The starting design was a nanobody (VHH) directed at a KTSC domain-containing protein from Marinobacter.

Target: MKEHEIRARREENRVDSVKIVRSPSNAHEWVILFKDIEGKTFFLISDDDHVCSYPNLDATVEALDALGFARAEVLF

Starting design: QVQLVESGGGLVQAGGSLRLSCAASGLTISDYNMGWFRQAPGKEREFVAAIYWGGELMYADSVKGRFTISRDNSKNTQYLQMNSLKPEDTAVYYCAAEDPGGLGYPEDVDYWGQGTQVTVSS

Residues are numbered sequentially along each chain, without an antibody scheme. From the binder's CDR2, Y52 lay against target F43, W53 against K40 and F42, E56 against I45, and M58 against P24, S25 and V51. Framework F47 also covered target P24 and S25. In CDR3, the P100 backbone hydrogen-bonded to target T41, and Y105 to the backbone of target R22. All structures and binding outcomes here were computed, and none was tested experimentally. Each mutant was built on the best design so far, called the template.

## Mutant 1: Y105I

The model suggested that Y105I severely hindered recognition of the target. Isoleucine lacks the hydroxyl with which tyrosine reached the backbone of target R22. That bond may have anchored CDR3, as the mutant could not be placed reliably.

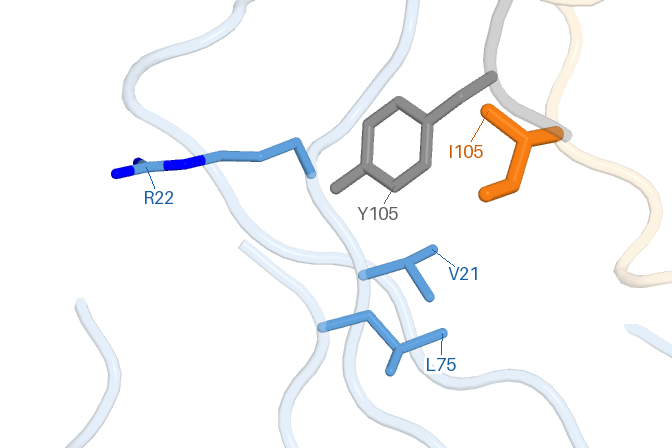
Y105I beside target V21, R22 and L75, with the old side chain gray, the new one orange and target residues blue. In every panel, a dashed line is a polar contact in that particular model; some don't hold up in repeat predictions, and the text doesn't count them.

## Mutant 2: G104N+Y105A

Set against the template, G104N+Y105A showed far inferior predicted binding. G104 had only grazed target P24, whereas Y105 had bonded to R22. No dependable pose emerged; losing the tyrosine was a plausible cause, though the mutations were not separated.

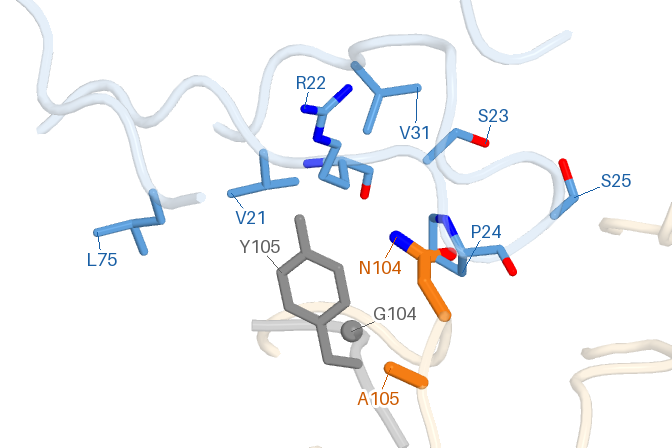
G104N+Y105A overlaid on the template's pose, near target R22, P24 and S25.

## Mutant 3: W53A+G101Y

Carrying W53A+G101Y, the binder was predicted to bind worse than the template. Alanine removed the indole resting on target K40 and F42, while tyrosine added bulk where glycine had skimmed T41. Either could have left the placement uncertain.

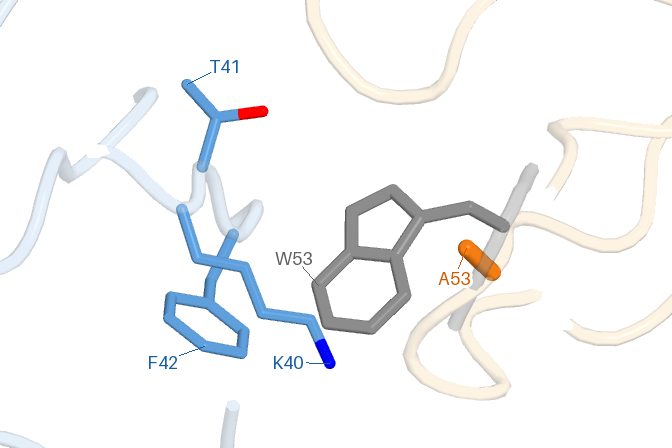
W53A beside target K40, T41 and F42.

## Mutant 4: P100E

The P100E mutant's computed affinity fell sharply, and its position was unresolved. Proline had bonded to target T41 through its backbone, which glutamate could in principle also do, so the contacts did not explain the loss on this template.

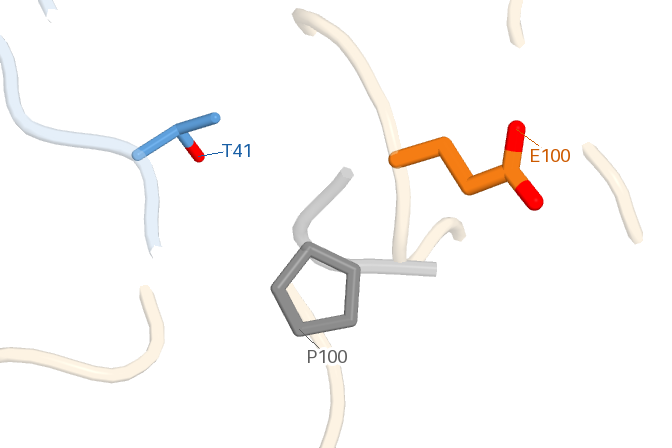
P100E overlaid on the template's pose, near target T41.

## Mutant 5: Y52R+Y59H

Introducing Y52R+Y59H greatly decreased predicted affinity and left no clear binding mode. Y52 had rested on target F43, while Y59 only brushed S25. Charged, flexible arginine may have been a poor replacement for a ring against phenylalanine, but it was not tested alone.

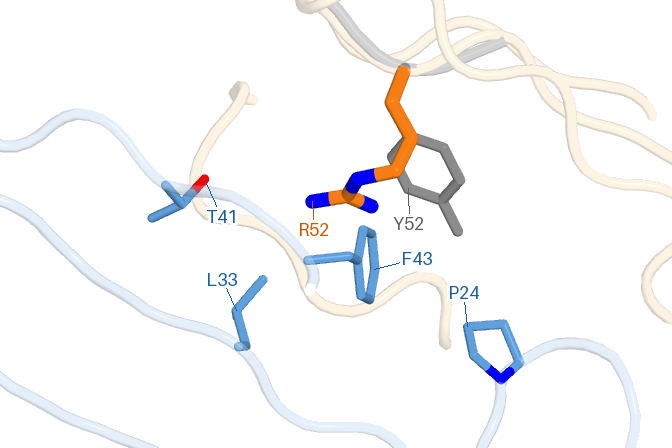
Y52R overlaid on the template's pose, near target P24, L33 and F43.

## Mutant 6: Y52R+Y59K+G104S

Modelling suggested that Y52R+Y59K+G104S strongly impaired recognition. The ring against target F43 was again removed, and two residues with marginal contacts at target S25 and P24 changed too. The pose was again uncertain, casting suspicion on the shared arginine without isolating it.

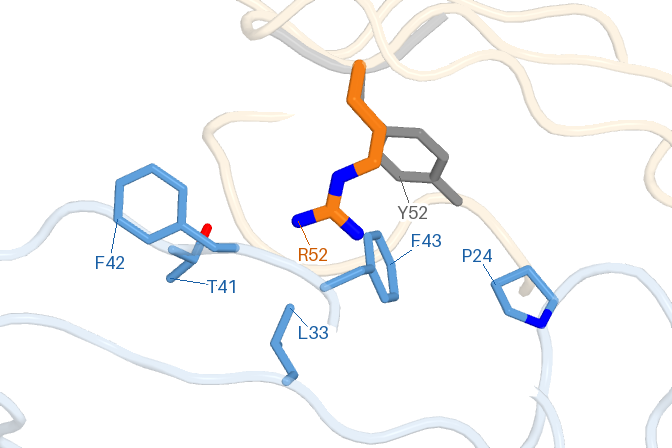
Y52R superposed on the template's pose, near target T41, F42 and F43.

## Mutant 7: Y52F+E56W+L103W

Compared with the template, Y52F+E56W+L103W was far inferior in modelled binding, with no convincing placement. Position 52 kept its ring but lost its hydroxyl. Tryptophans replaced E56, which had lain on target I45, and L103, which had grazed V21 and L33, so crowding was one possibility.

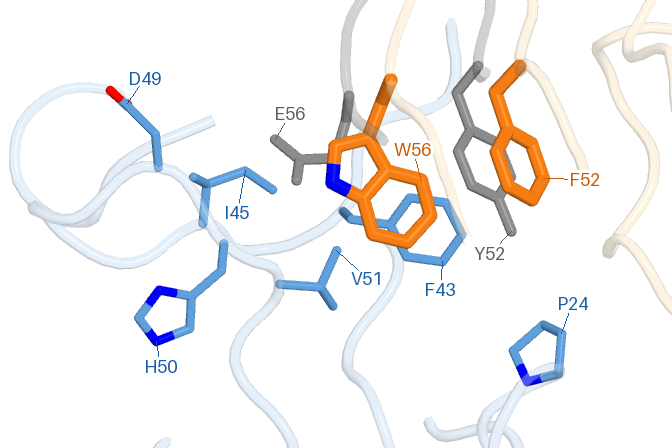
E56W and Y52F beside target F43, I45 and V51.

## Mutant 8: G104L

With G104L, the binder was predicted to bind far better, and it became the template. Leucine, like glycine, scarcely reached target P24. Elsewhere, binder Y52 gained packing on target V51 and L103 on F43, while W53 lost F42. The benefit seemed indirect, perhaps because replacing a flexible glycine settled CDR3 into a better-fitting shape.

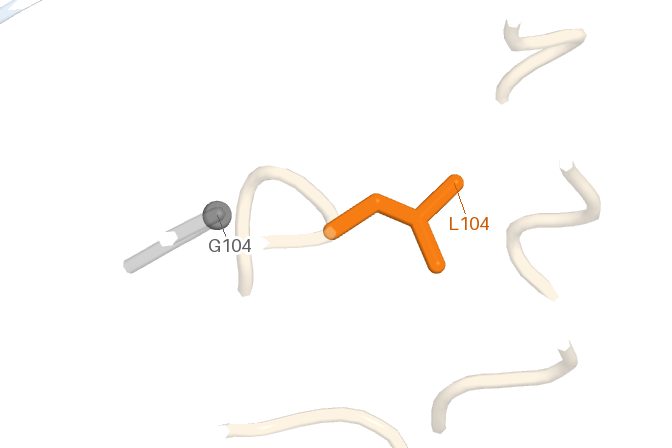
G104L, with no target residue near enough to draw.

## Mutant 9: P100Y+G102Q

The expected affinity of P100Y+G102Q dropped steeply, and no reliable pose remained. Both original residues had bonded to target T41 through their backbones, and P100 had also leaned on K40. Larger side chains may have disturbed this close approach.

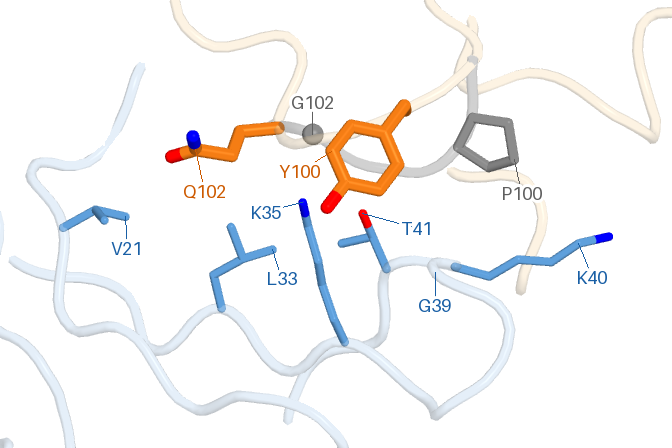
P100Y+G102Q overlaid on the template's pose, near target K35, K40 and T41.

## Mutant 10: E56N

Introducing E56N greatly lowered computed affinity. Glutamate had hydrogen-bonded to the backbone of target F43 and lain along F43 and I45. Asparagine may have held a poorly satisfied polar group against these hydrophobic residues, but there was no trustworthy pose to check.

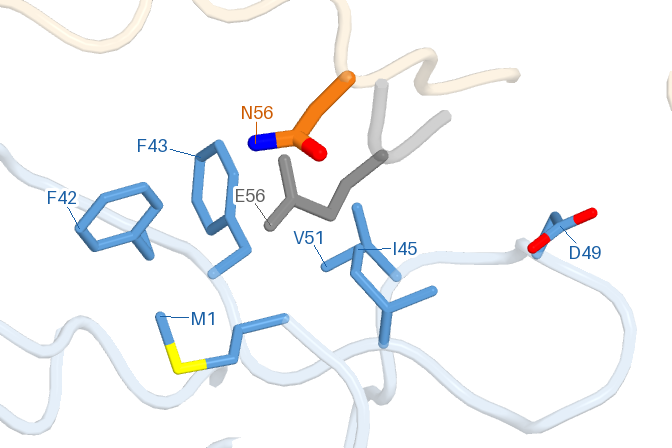
E56N beside target F43, I45 and V51.

## Mutant 11: G101D+G102Q+Y105K

The model indicated that G101D+G102Q+Y105K badly hindered recognition. Backbone bonds from G101 to target K35 and T41, and from G102 to T41, gave way to glancing contacts. K105 kept neither the tyrosine's bond to target R22 nor its packing on P24. A new backbone bond from binder Y59 to target S25 apparently could not compensate.

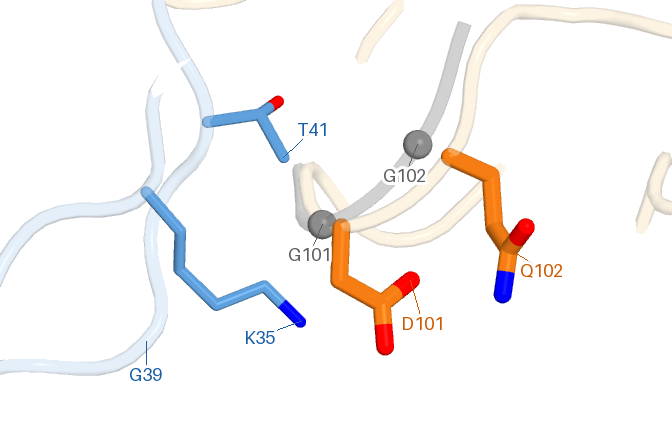
G101D and G102Q beside target K35, G39 and T41.

## Mutant 12: L57I

Against the template, L57I gave much inferior predicted binding. Its backbone still paired with those of target D49 and V51, and it still rested on H50, but packing on D49 disappeared. Isoleucine's branch next to the backbone may have fitted poorly, although the contact change was small for so large a loss.

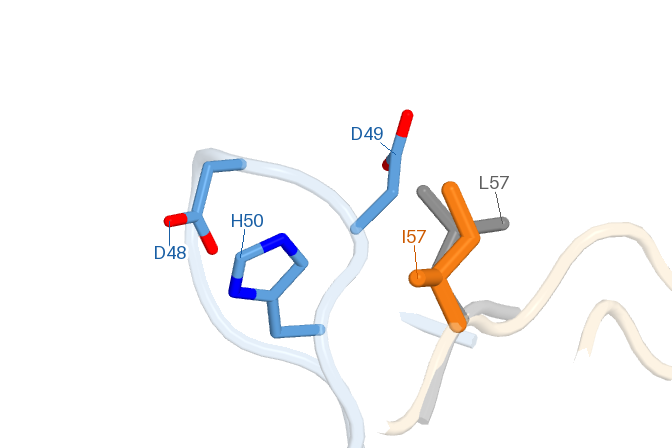
L57I beside target D48, D49 and H50.

## Mutant 13: G54S+P100E

Carrying G54S+P100E, the binder was expected to bind better, and both mutations joined the template. S54 met target F42, where glycine had made no lasting contact. E100 traded proline's packing on target K40 and bonds to T41 for a salt bridge with K40. Binder W53 regained target F42 and M58 gained F43, while Y52 lost V51 and L103 lost V21. Since P100E alone had fared badly, its effect probably depended on S54, L104 or both.

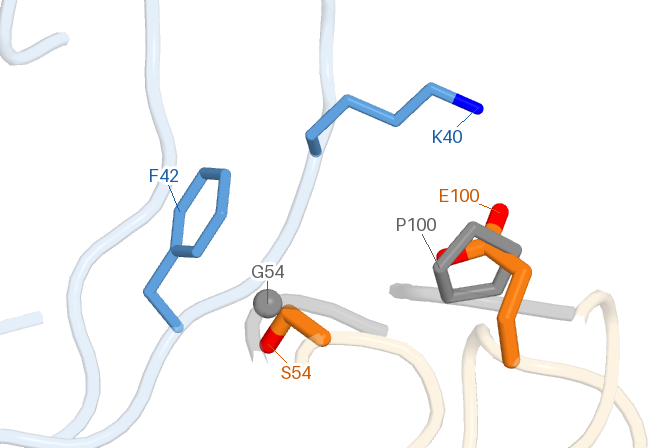
G54S+P100E beside target K40 and F42.

## Mutant 14: G55D+L57P

The G55D+L57P mutant's modelled affinity decreased greatly, and its placement was doubtful. Proline lacks an amide hydrogen, which could have broken the backbone pairing of position 57 with target D49 and V51. Aspartate also added a like charge where G55 had brushed target D49.

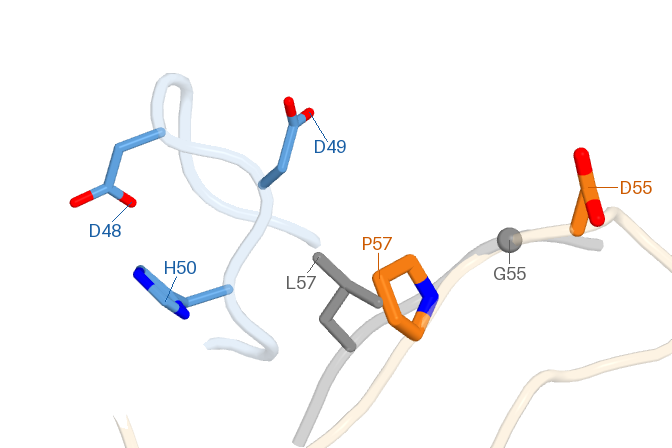
G55D+L57P beside target D48, D49 and H50.

## Mutant 15: L104I

Introducing L104I sharply reduced predicted affinity, leaving no settled pose. Leucine had hardly touched target P24, so direct contacts offered no explanation. Branching nearer the backbone may have disfavored the loop shape that leucine allowed.

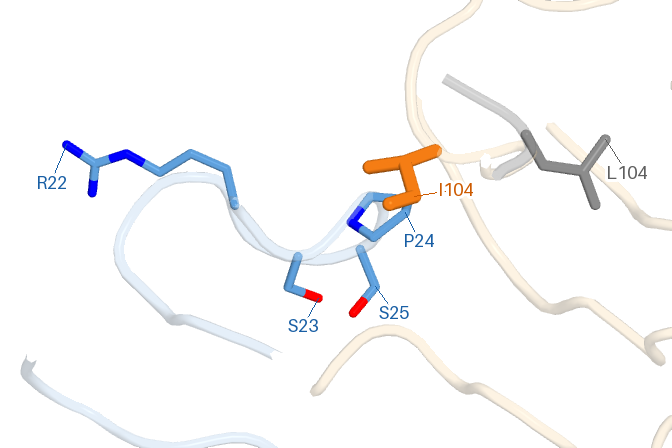
L104I overlaid on the template's pose, near target R22, S23, P24 and S25.

## Mutant 16: E56A+M58L+G101N

The model suggested that E56A+M58L+G101N enhanced recognition, and all three were carried forward. A56 gave up the bond to target F43 and only skimmed F43 and I45. L58 kept methionine's packing on target P24, S25 and V51 but not F43. Position 101 had no stable contact before or after, and binder S54 loosened from target F42. These losses did not explain the gain, though removing a charge beside hydrophobic residues might have helped.

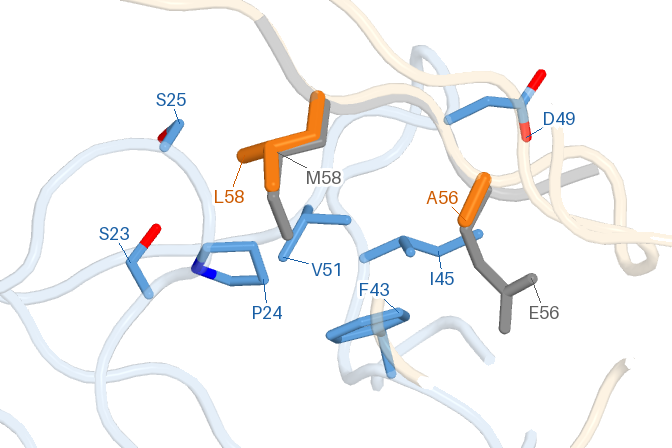
E56A and M58L beside target P24, S25, F43, I45 and V51.

## Mutant 17: Y59M

Set beside the template, Y59M was about equal in computed binding and was not kept. Tyrosine had rested on target H50, whereas methionine only brushed H50 and S25, suggesting that this ring contact contributed little.

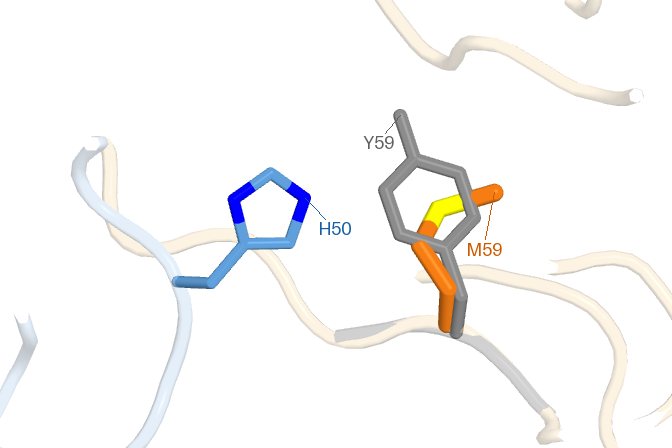
Y59M beside target H50.

## Mutant 18: S54L+L103A+Y105D

With S54L+L103A+Y105D, the binder was predicted to bind far worse and could not be positioned with confidence. L103 had covered target L33 and F43, and Y105 had engaged R22 and P24; alanine and aspartate were probably too short to replace them. Leucine also added bulk where S54 had grazed target F42.

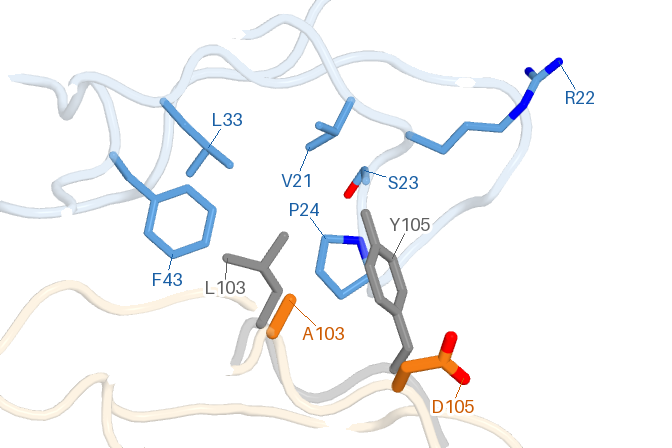
L103A and Y105D overlaid on the template's pose, near target R22, P24, L33 and F43.

## The final design

The best design was mutant 16, carrying G54S+E56A+M58L+P100E+G101N+G104L. Its predicted binding was far better than the start's, and its interface was modelled with confidence.

Final design: QVQLVESGGGLVQAGGSLRLSCAASGLTISDYNMGWFRQAPGKEREFVAAIYWSGALLYADSVKGRFTISRDNSKNTQYLQMNSLKPEDTAVYYCAAEDENGLLYPEDVDYWGQGTQVTVSS

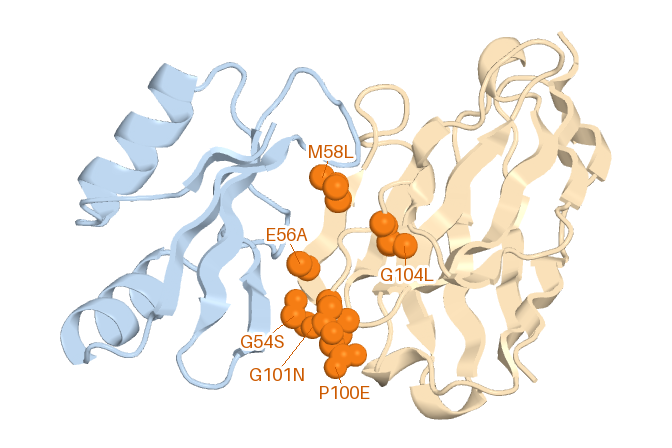
The final complex, with the target pale blue, the binder pale orange and side chains that differ from the start as orange spheres.

The predictions favored aromatic and aliphatic cover for the target's strands and neighboring loop: binder Y52 on target F43, L103 on L33 and F43, W53 on K40 and F42, and F47 and L58 on P24 and S25. They also favored two hydrogen-bonded anchors, tyrosine at binder 105 reaching the backbone of target R22, and leucine at 57 pairing its backbone with target D49 and V51. Leucine was preferred at binder 104, apparently for loop shape. Glutamate at 100 facing target K40, serine at 54 and alanine at 56 were supported only in combinations, while 59 tolerated methionine.

The predictions disfavored isoleucine at binder 57, 104 or 105 and asparagine at 56. They also went against every combination that replaced Y52, W53, G102, L103 or Y105, or put proline at 57, although those mutants did not isolate a cause.